# Nanobody mutations against a Corynebacterium helix-turn-helix protein

The starting design was a 115-residue nanobody directed at a helix-turn-helix DNA-binding protein from Corynebacterium. All structures and binding outcomes here were computed, not measured. Numbering runs sequentially along each chain and follows no antibody scheme.

Target: MSTEDKRRSPEPAWLLNITTDSRHAIAQRLGISHTKLNRQINGTTPLTADLVLNIAHAYKADPIRALLQAGKLTPSDMRPYSAANNALAALTNKTLLQELLRREPVEGD

Starting design: EVQLVESGGGLVQTGDSLRLSCAASGSIDSSYWTAWFRQAPGKQRELVARVFPSGTLEYADFAKVRFTISRDTAKQTVYLQMSSLRPEDTAVYYCAVVSFTTAYWGQGTQVTVSS

Predicted complex (target, then binder):
């Protein structure tokens, strides 16, 4: 696929669940290079957790949910955290992930 | 794997109505929202309307009065009723189905509105 075709490829779920803004609008809102954004979204360069977090914060989305959706955290990453953090200690990582999946995007527009 | 097929596009005149359909094949095992996007030549793809799992609707400002999104969950089909079409509505219209992990996109259907 050409570079032009990749830029016009469908947006990934983690991004769409944060915002439906165009990539141009996202880059302007973050104050970052449109080229840098496109390369990471298209997979030409590796997607970074920093970009995912910066987008989530700019749009007031849940950053942990965004990292999970983008594959920067896994359900097993949550297991030691849930066991250490009291009220969710009795829940499995699957249960915590199921709760995150159950929630609708409310701040995404 | 889920595939989306849009239909209902075509060439129409200003003031006409069209109804777009988007049918999903396959099963989606998690909560998802569905939307119509459009992309006119030389422009960025933009949201037209979406429906959340709760049934809550969201419309772009240009669509609020003239377009209606609806869904039939039993048929896994989403519709876009477009009324009072204008030349600026000329675009490729895309259906999207977005779950927690996966976004499915259709190939798009062309809508052309002549003067």
């Amino acid at each position: 696929m050409s570079t032009e075709d990749k830029r016009r490829s469908p947006e990934p779920a983690w991004l769409l669940n944060i915002t439906t803004d165009s990539r141009h609008a996202i880059a302007q809102r973050l104050g970052i290079s449109h080229t840098k954004l496109n390369r990471q979204i298209n997979g030409t360069t590796p997607l970074t957790a920093d970009l995912v977090l910066n987008i989530a914060h700019a749009y007031k989305a849940d950053p942990i949910r965004a990292l999970l959706q983008a594959g920067k955290l896994t359900p097993s990453d949550m297991r030691p955290y849930s066991a250490a953090n009291n009220a969710l200690a009795a829940l499995t990582n699957k249960t915590l992930l199921q709760e995150l999946l159950r929630r609708e995007p409310v701040e995404g527009d | 794997e889920v595939q989306l097929v849009e239909s209902g596009g075509g060439l129409v005149q200003t003031g006409d109505s069209l109804r777009l359909s988007c049918a999903a094949s396959g099963s989606i095992d998690s909560s998802y929202w569905t939307a119509w996007f459009r992309q006119a030549p030389g422009k960025q793809r933009e949201l037209v309307a979406r429906v959340f799992p709760s049934g809550t609707l969201e419309y772009a400002d240009f669509a609020k009065v003239r377009f209606t999104i609806s869904r039939d969950t039993a048929k896994q089909t989403v519709y876009l009723q477009m009324s009072s079409l204008r030349p600026e509505d000329t675009a490729v219209y895309y259906c999207a189905v977005v779950s927690f992990t996966t976004a499915y996109w259709g190939q798009g259907t062309q809508v052309t509105v002549s003067s």

The nanobody's CDR3 lay against helical parts of the target. Its Val98 packed on the target's Ala13 and Leu16, its Ala103 rested on Ala13, and its Ser99 made a backbone hydrogen bond to Asn17. Its Phe100 met the target's Arg65, Leu68, Gln69, Leu97 and Leu101, with a backbone hydrogen bond to Gln69.

In CDR1, Trp33 packed on the target's Leu16 and hydrogen-bonded to Asn17, while Pro53 in CDR2 reached the target's Glu104. From the framework, Phe37 and Leu47 covered the target's Thr20, and Gln44 met its Ser22 and His24. Framework Trp105 lay over the target's Pro10, Glu11 and Leu16, hydrogen-bonding to the Glu11 backbone.

Each mutant was built on and compared with the best design so far, called the working design. All mutations were in the nanobody.

## F52V/S54Y

In CDR2, Phe52 grazed the target's Glu104 and Pro105, and Ser54 grazed Glu104. As a variant of the starting design, F52V/S54Y was a weaker predicted binder. Neither new residue held a steady contact, and the pose shifted, parting Pro53 from the target's Glu104 and Phe100 from its Leu101. The shift may explain the decline, but the two mutations could not be judged separately. Both were dropped.

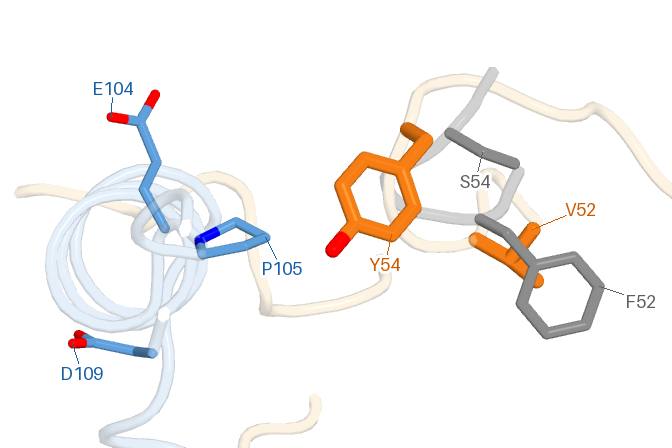
F52V/S54Y near the target's Glu104, Pro105 and Asp109, with old side chains gray, new ones orange and target residues blue. Dashes in these pictures mark polar contacts in a single prediction; the description keeps to bonds found in a majority of the models.

## S99T/T101S

In CDR3, Ser99 bonded through its backbone to the target's Asn17, and Thr101 brushed Ala13. Introducing S99T/T101S raised predicted binding, and this mutant became the working design. Both contacts persisted and Pro53 lost the target's Glu104, so the contacts did not explain the gain. A branched threonine may have steadied the loop, though neither mutation was tested alone.

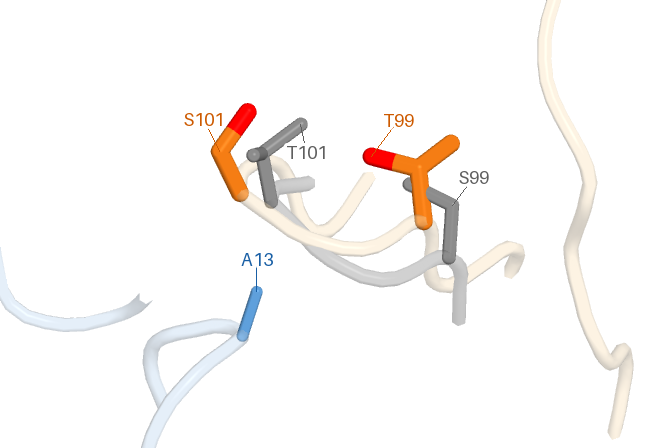
S99T/T101S beside the target's Ala13.

## F52W

Phe52 now had no stable contact with the target. Enlarging it with F52W kept predicted affinity about the same. Tryptophan found no partner either, and the nanobody's Leu47 lost its packing on the target's Thr20. A bigger ring apparently offered little this far from the interface, and Phe52 was retained.

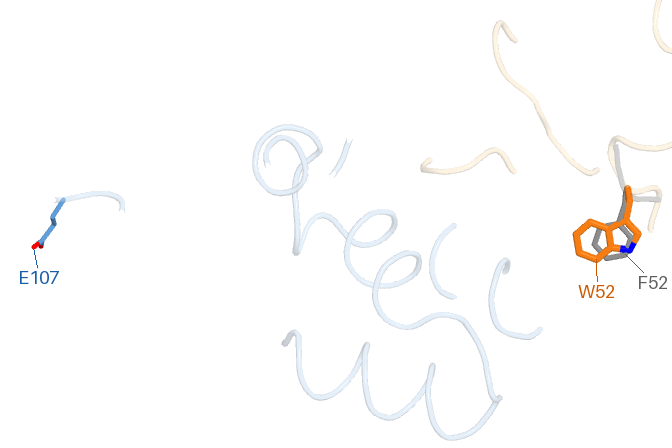
F52W with the target's Glu107.

## S101Y

Ser101 in CDR3 made only glancing contact with the target's Ala13. Predicted affinity following S101Y turned out higher. The tyrosine packed on the target's Gln69, which the neighbouring Phe100 already engaged. Its broad ring probably covered helix surface that serine had left open, a useful role for a residue that can pack while keeping its hydroxyl in water. Tyr101 joined Thr99 in the working design.

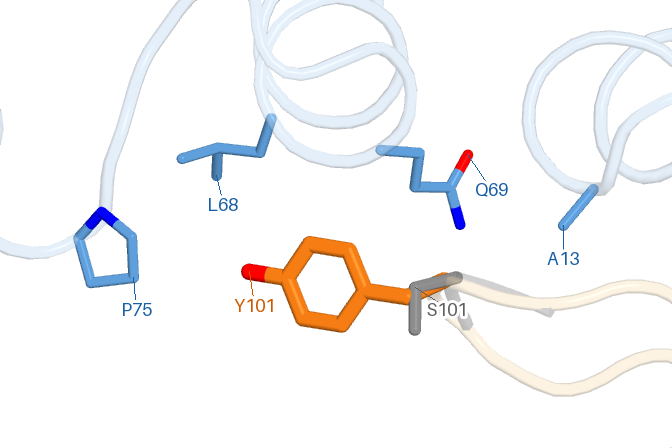
S101Y among the target's Ala13, Leu68, Gln69 and Pro75.

## Y101T/T102N

Tyr101 packed on the target's Gln69, while Thr102 skimmed Ala13. The Y101T/T102N mutant seemed, in the prediction, to bind less strongly than the working design. Both new residues merely brushed Ala13. Losing the ring on Gln69 was the likely cost, although Asn102 could have contributed. The pair was discarded.

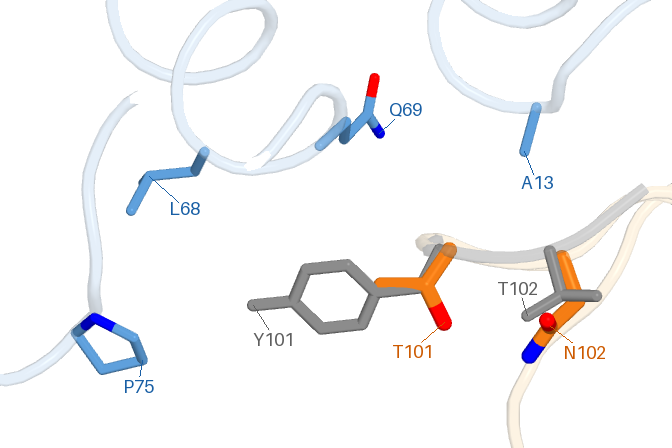
Y101T/T102N with the target's Ala13, Leu68, Gln69 and Pro75.

## F100L

Phe100 packed on the target's Arg65, Leu68 and Gln69 and made a backbone hydrogen bond to Gln69. The F100L mutant was a weaker predicted binder than the working design. Leucine lost all of these contacts, making only a backbone hydrogen bond to the target's Asn17. Hydrophobicity alone was apparently insufficient, perhaps because a flat ring lies better along arginine and glutamine side chains. Phe100 stayed.

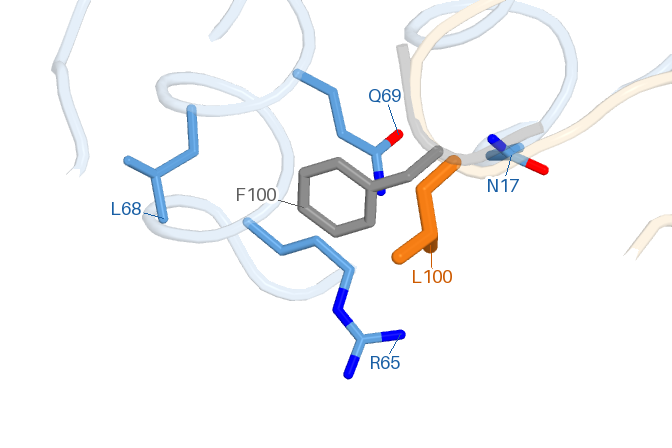
F100L with the target's Asn17, Arg65, Leu68 and Gln69.

## Y101R

This mutation replaced the ring resting on the target's Gln69 with a long, charged side chain. Introducing Y101R lowered predicted binding. Arginine only grazed the target's Ala13 and Leu68, and the nanobody's Trp105 stopped packing on Glu11. With no salt bridge to hold it, the flexible arginine probably could not replace the ring's packing, so Tyr101 was kept.

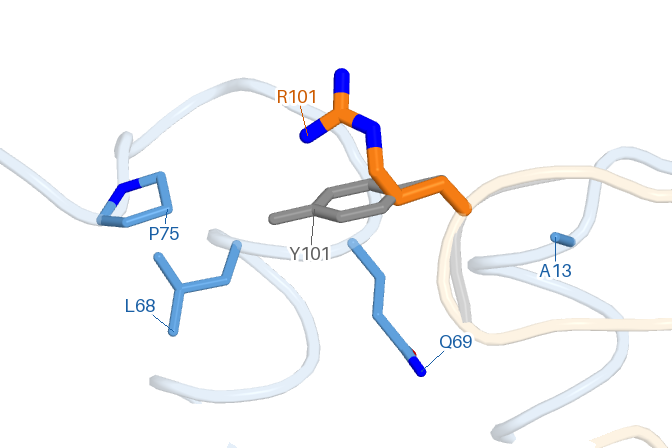
Y101R near the target's Ala13, Leu68, Gln69 and Pro75.

## F100Y/Y101R

Phe100 and Tyr101 both lay on the target's Gln69, with Phe100 also reaching Arg65 and Leu68. F100Y/Y101R reduced predicted affinity and was not adopted. Tyr100 packed on Arg65 and Gln69 but lost Leu68 and the backbone hydrogen bond, while Arg101 just brushed Ala13. Since Y101R had caused a decline alone, it could account for this one.

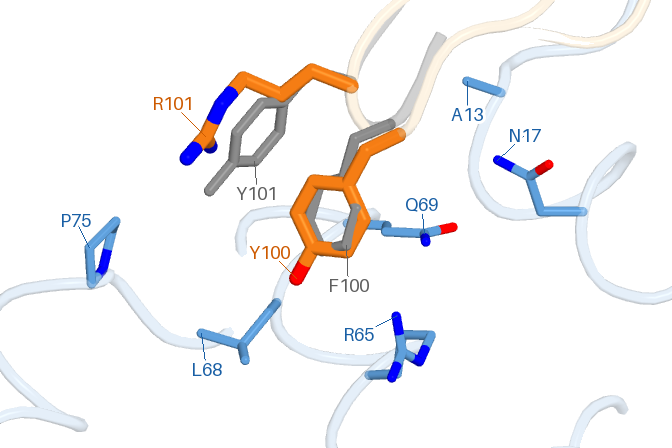
F100Y/Y101R with the target's Ala13, Asn17, Arg65, Leu68, Gln69 and Pro75.

## T99W/Y101S

Thr99 made the backbone hydrogen bond to the target's Asn17, and Tyr101 covered Gln69. Predicted affinity following T99W/Y101S came out far lower. Trp99 kept the bond, and Ser101 packed on Gln69 in this mutant. The nanobody's Phe100 gained a backbone bond to Asn17, while its Ala103 left the target's Pro12. These modest changes did not explain so large a fall, though bulk at 99 may have compounded the loss of the ring at 101. Neither mutation was kept.

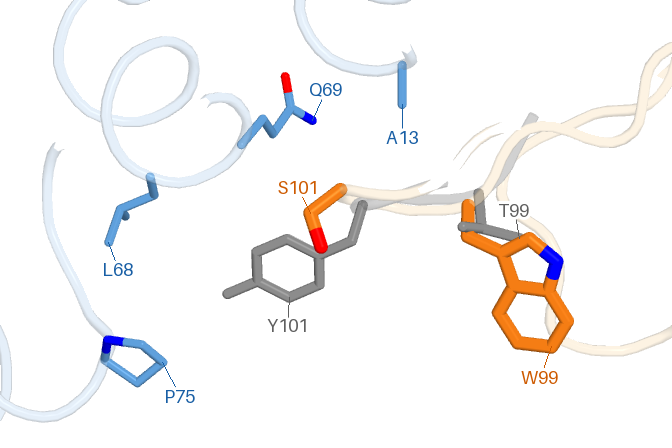
T99W/Y101S with the target's Ala13, Leu68, Gln69 and Pro75.

## T99V/F100Y

Thr99 bonded to the target's Asn17, and Phe100 spanned Arg65, Leu68 and Gln69. The T99V/F100Y mutant appeared in the model to bind less strongly, and it was set aside. Val99 lost the hydrogen bond and only skimmed Ala13 and Asn17, while Tyr100 kept every contact except Leu68. Valine resembles threonine without the hydroxyl, but the lost bond involved the backbone, so any role for that hydroxyl was probably indirect.

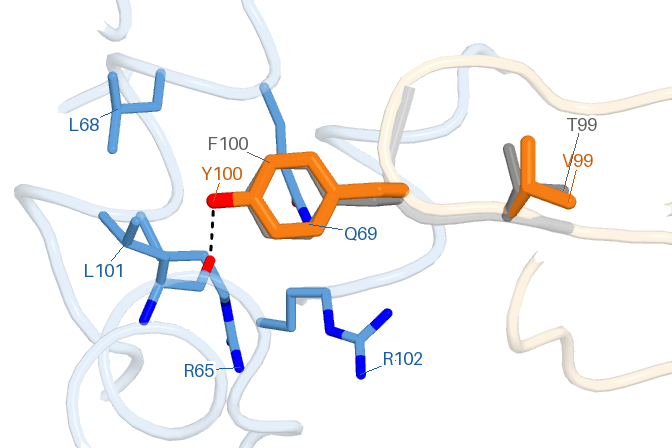
T99V/F100Y near the target's Arg65, Leu68 and Gln69, with the old binder laid onto the new pose.

## V98Y

Val98 in CDR3 sat against the target's Ala13 and Leu16. As a variant of the working design, V98Y was a far weaker predicted binder. Tyrosine retained Leu16 but lost Ala13, and the nanobody's Trp33 lost both its packing on Leu16 and its hydrogen bond to Asn17. The ring probably crowded a snug site and displaced its neighbour. Val98 remained.

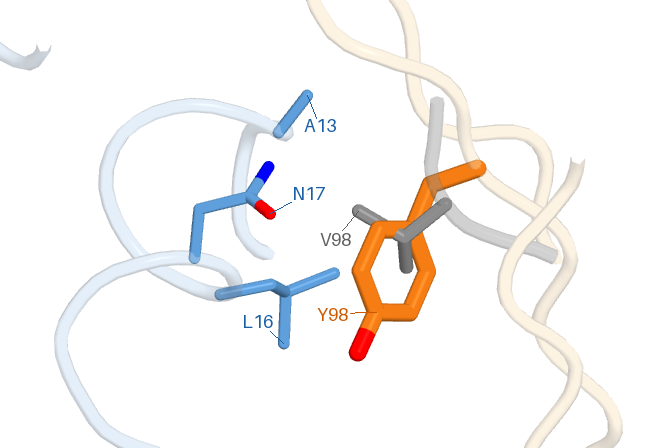
V98Y against the target's Ala13, Leu16 and Asn17.

## T99I/F100M

Thr99 linked CDR3 to the target's Asn17, and Phe100 to its Arg65, Leu68 and Gln69. Introducing T99I/F100M sharply lowered predicted binding. Ile99 kept the backbone bond, but Met100 retained only packing on Gln69. The pose shifted, and the nanobody's Ala103 came off the target's Pro12. As with F100L, losing the aromatic ring was a plausible cause, though Ile99 may have shared responsibility. The working design was unchanged.

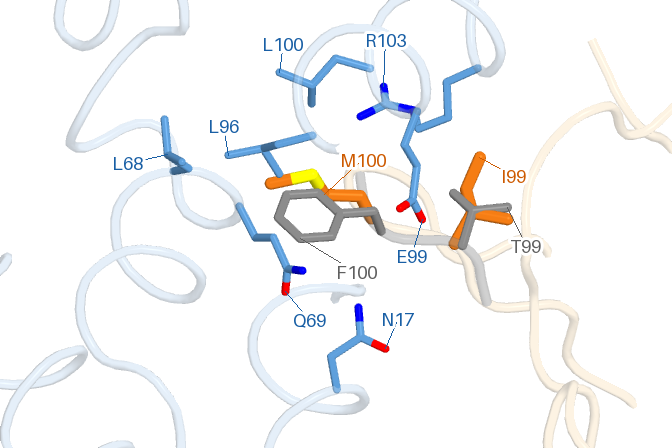
T99I/F100M near the target's Asn17, Leu68 and Gln69, with the old binder laid onto the new pose.

## T34V

Thr34 in CDR1 had no lasting contact with the target. T34V left predicted affinity essentially unchanged. Valine made no steady contact either, as expected for a similarly shaped residue off the interface, and the threonine was kept.

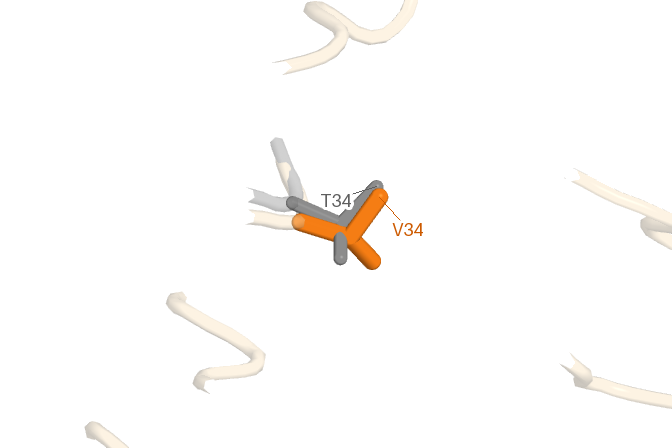
T34V, with no target residue close enough to be drawn.

## R50S/F100T

Arg50 in CDR2 lightly touched the target's Leu16 and Thr20, while Phe100 lay across Arg65, Leu68 and Gln69. Predicted affinity following R50S/F100T turned out far lower. The mutant could not be placed reliably on the target, so no new contacts could be read. Removing the ring at 100 fitted the earlier declines, but the effect of Ser50 was not isolated. Both mutations were discarded.

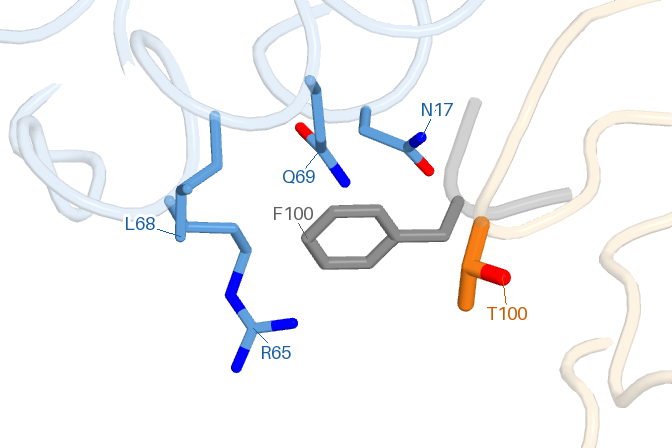
F100T with the target's Asn17, Arg65, Leu68 and Gln69, the mutant laid onto the earlier design's pose.

## W33Y

Trp33 in CDR1 packed on the target's Leu16 and hydrogen-bonded to Asn17. The W33Y mutant was predicted to bind less strongly than the working design. Tyrosine still packed on Leu16 but bonded to that residue's backbone instead of Asn17. The pose shifted, and the nanobody's Gln44, Ala103 and Trp105 lost their packing on the target's His24, Pro12 and Glu11, respectively. The indole's shape and donor position probably helped seat the whole nanobody, and Trp33 stayed.

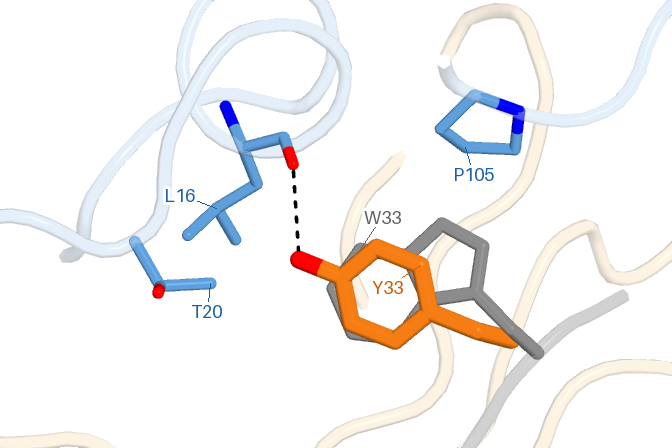
W33Y near the target's Leu16, Thr20 and Pro105, with the old binder laid onto the new pose.

## F100Y

Here a hydroxyl was added to the ring lying on the target's Arg65, Leu68 and Gln69. F100Y was predicted to bind about as well as the working design, which kept Phe100. Tyrosine preserved the Arg65 and Gln69 packing and the backbone bond, losing only Leu68. That contact therefore seemed dispensable, pointing to Arg101 and Val99 as the likelier liabilities in the earlier pairs containing F100Y.

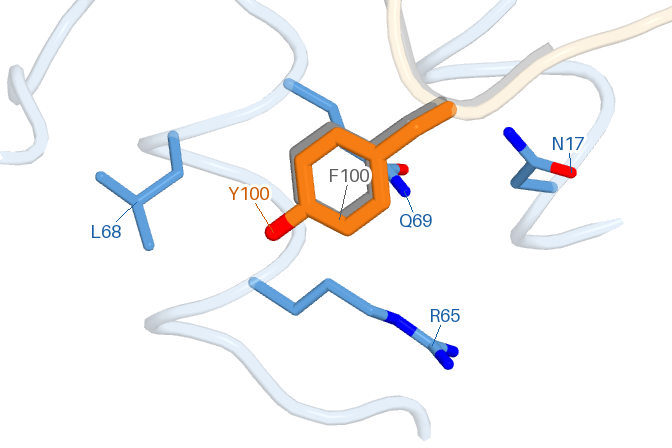
F100Y with the target's Asn17, Arg65, Leu68 and Gln69.

## V98A/F100Y

Val98 packed on the target's Ala13 and Leu16, and Phe100 on its Arg65, Leu68 and Gln69. Introducing V98A/F100Y greatly lowered predicted binding, and no dependable pose emerged. Because F100Y alone had been about neutral, V98A was the probable cause. Alanine was presumably too small to fill the space against Ala13 and Leu16. The pair was dropped.

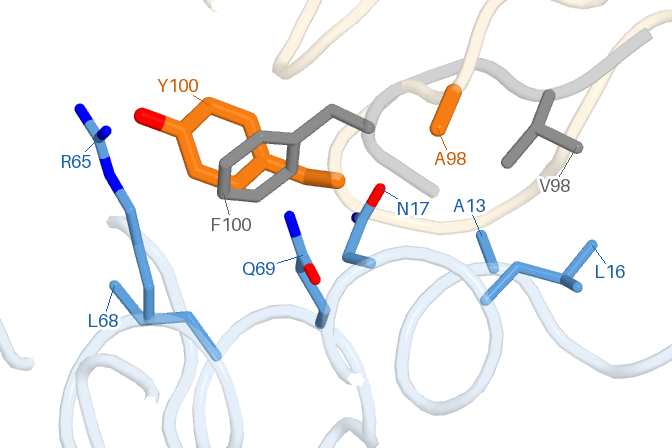
V98A/F100Y with the target's Ala13, Leu16, Asn17, Arg65, Leu68 and Gln69.

## The final design

The best design came from S99T/T101S followed by S101Y, a net change of S99T/T101Y. It was predicted to bind far better than the start, with a confidently modelled interface.

Final design: EVQLVESGGGLVQTGDSLRLSCAASGSIDSSYWTAWFRQAPGKQRELVARVFPSGTLEYADFAKVRFTISRDTAKQTVYLQMSSLRPEDTAVYYCAVVTFYTAYWGQGTQVTVSS

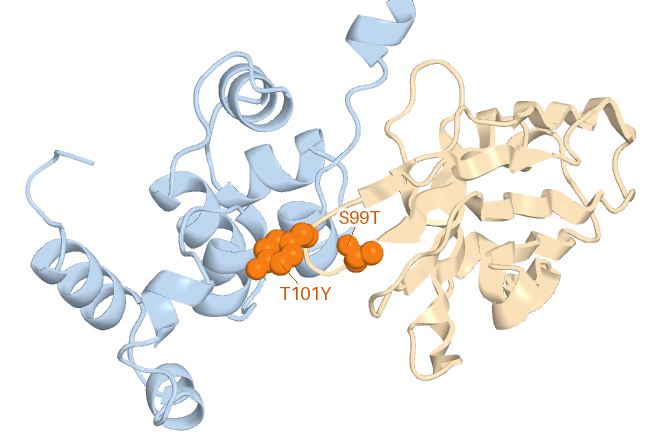
The final complex, with the target pale blue, the binder pale orange and side chains that differ from the start as orange spheres.

## What this target wanted from a binder

The predictions favored a close fit around the target's Ala13, Leu16 and Asn17. Binder position 98 needed a medium-sized hydrophobic residue, with valine preferred to tyrosine and apparently to alanine. Position 33 favored tryptophan, which both covered Leu16 and bonded to Asn17. Threonine suited position 99, although it was never tested in isolation, and every pair that put a more hydrophobic residue there fared worse.

Around the target's Arg65 and Gln69, the predictions favored adjacent aromatic rings: phenylalanine or tyrosine at binder position 100, and tyrosine at 101. Non-aromatic residues at 100, and small polar residues or arginine at 101, were the ones to avoid.

The framework supplied further contacts that were never mutated. Phe37 and Leu47 covered the target's Thr20, Gln44 met its Ser22 and His24, and Trp105 lay on its Pro10, Glu11 and Leu16. In the final model, the nanobody's Arg45 also formed a salt bridge with the target's Glu11, though close to the like-charged Arg8. Mutations at binder positions 34, 52 and 54 brought no predicted gain, so the models favored preserving the framework contacts and Trp33 while keeping Val98 and both CDR3 rings against the target's helices.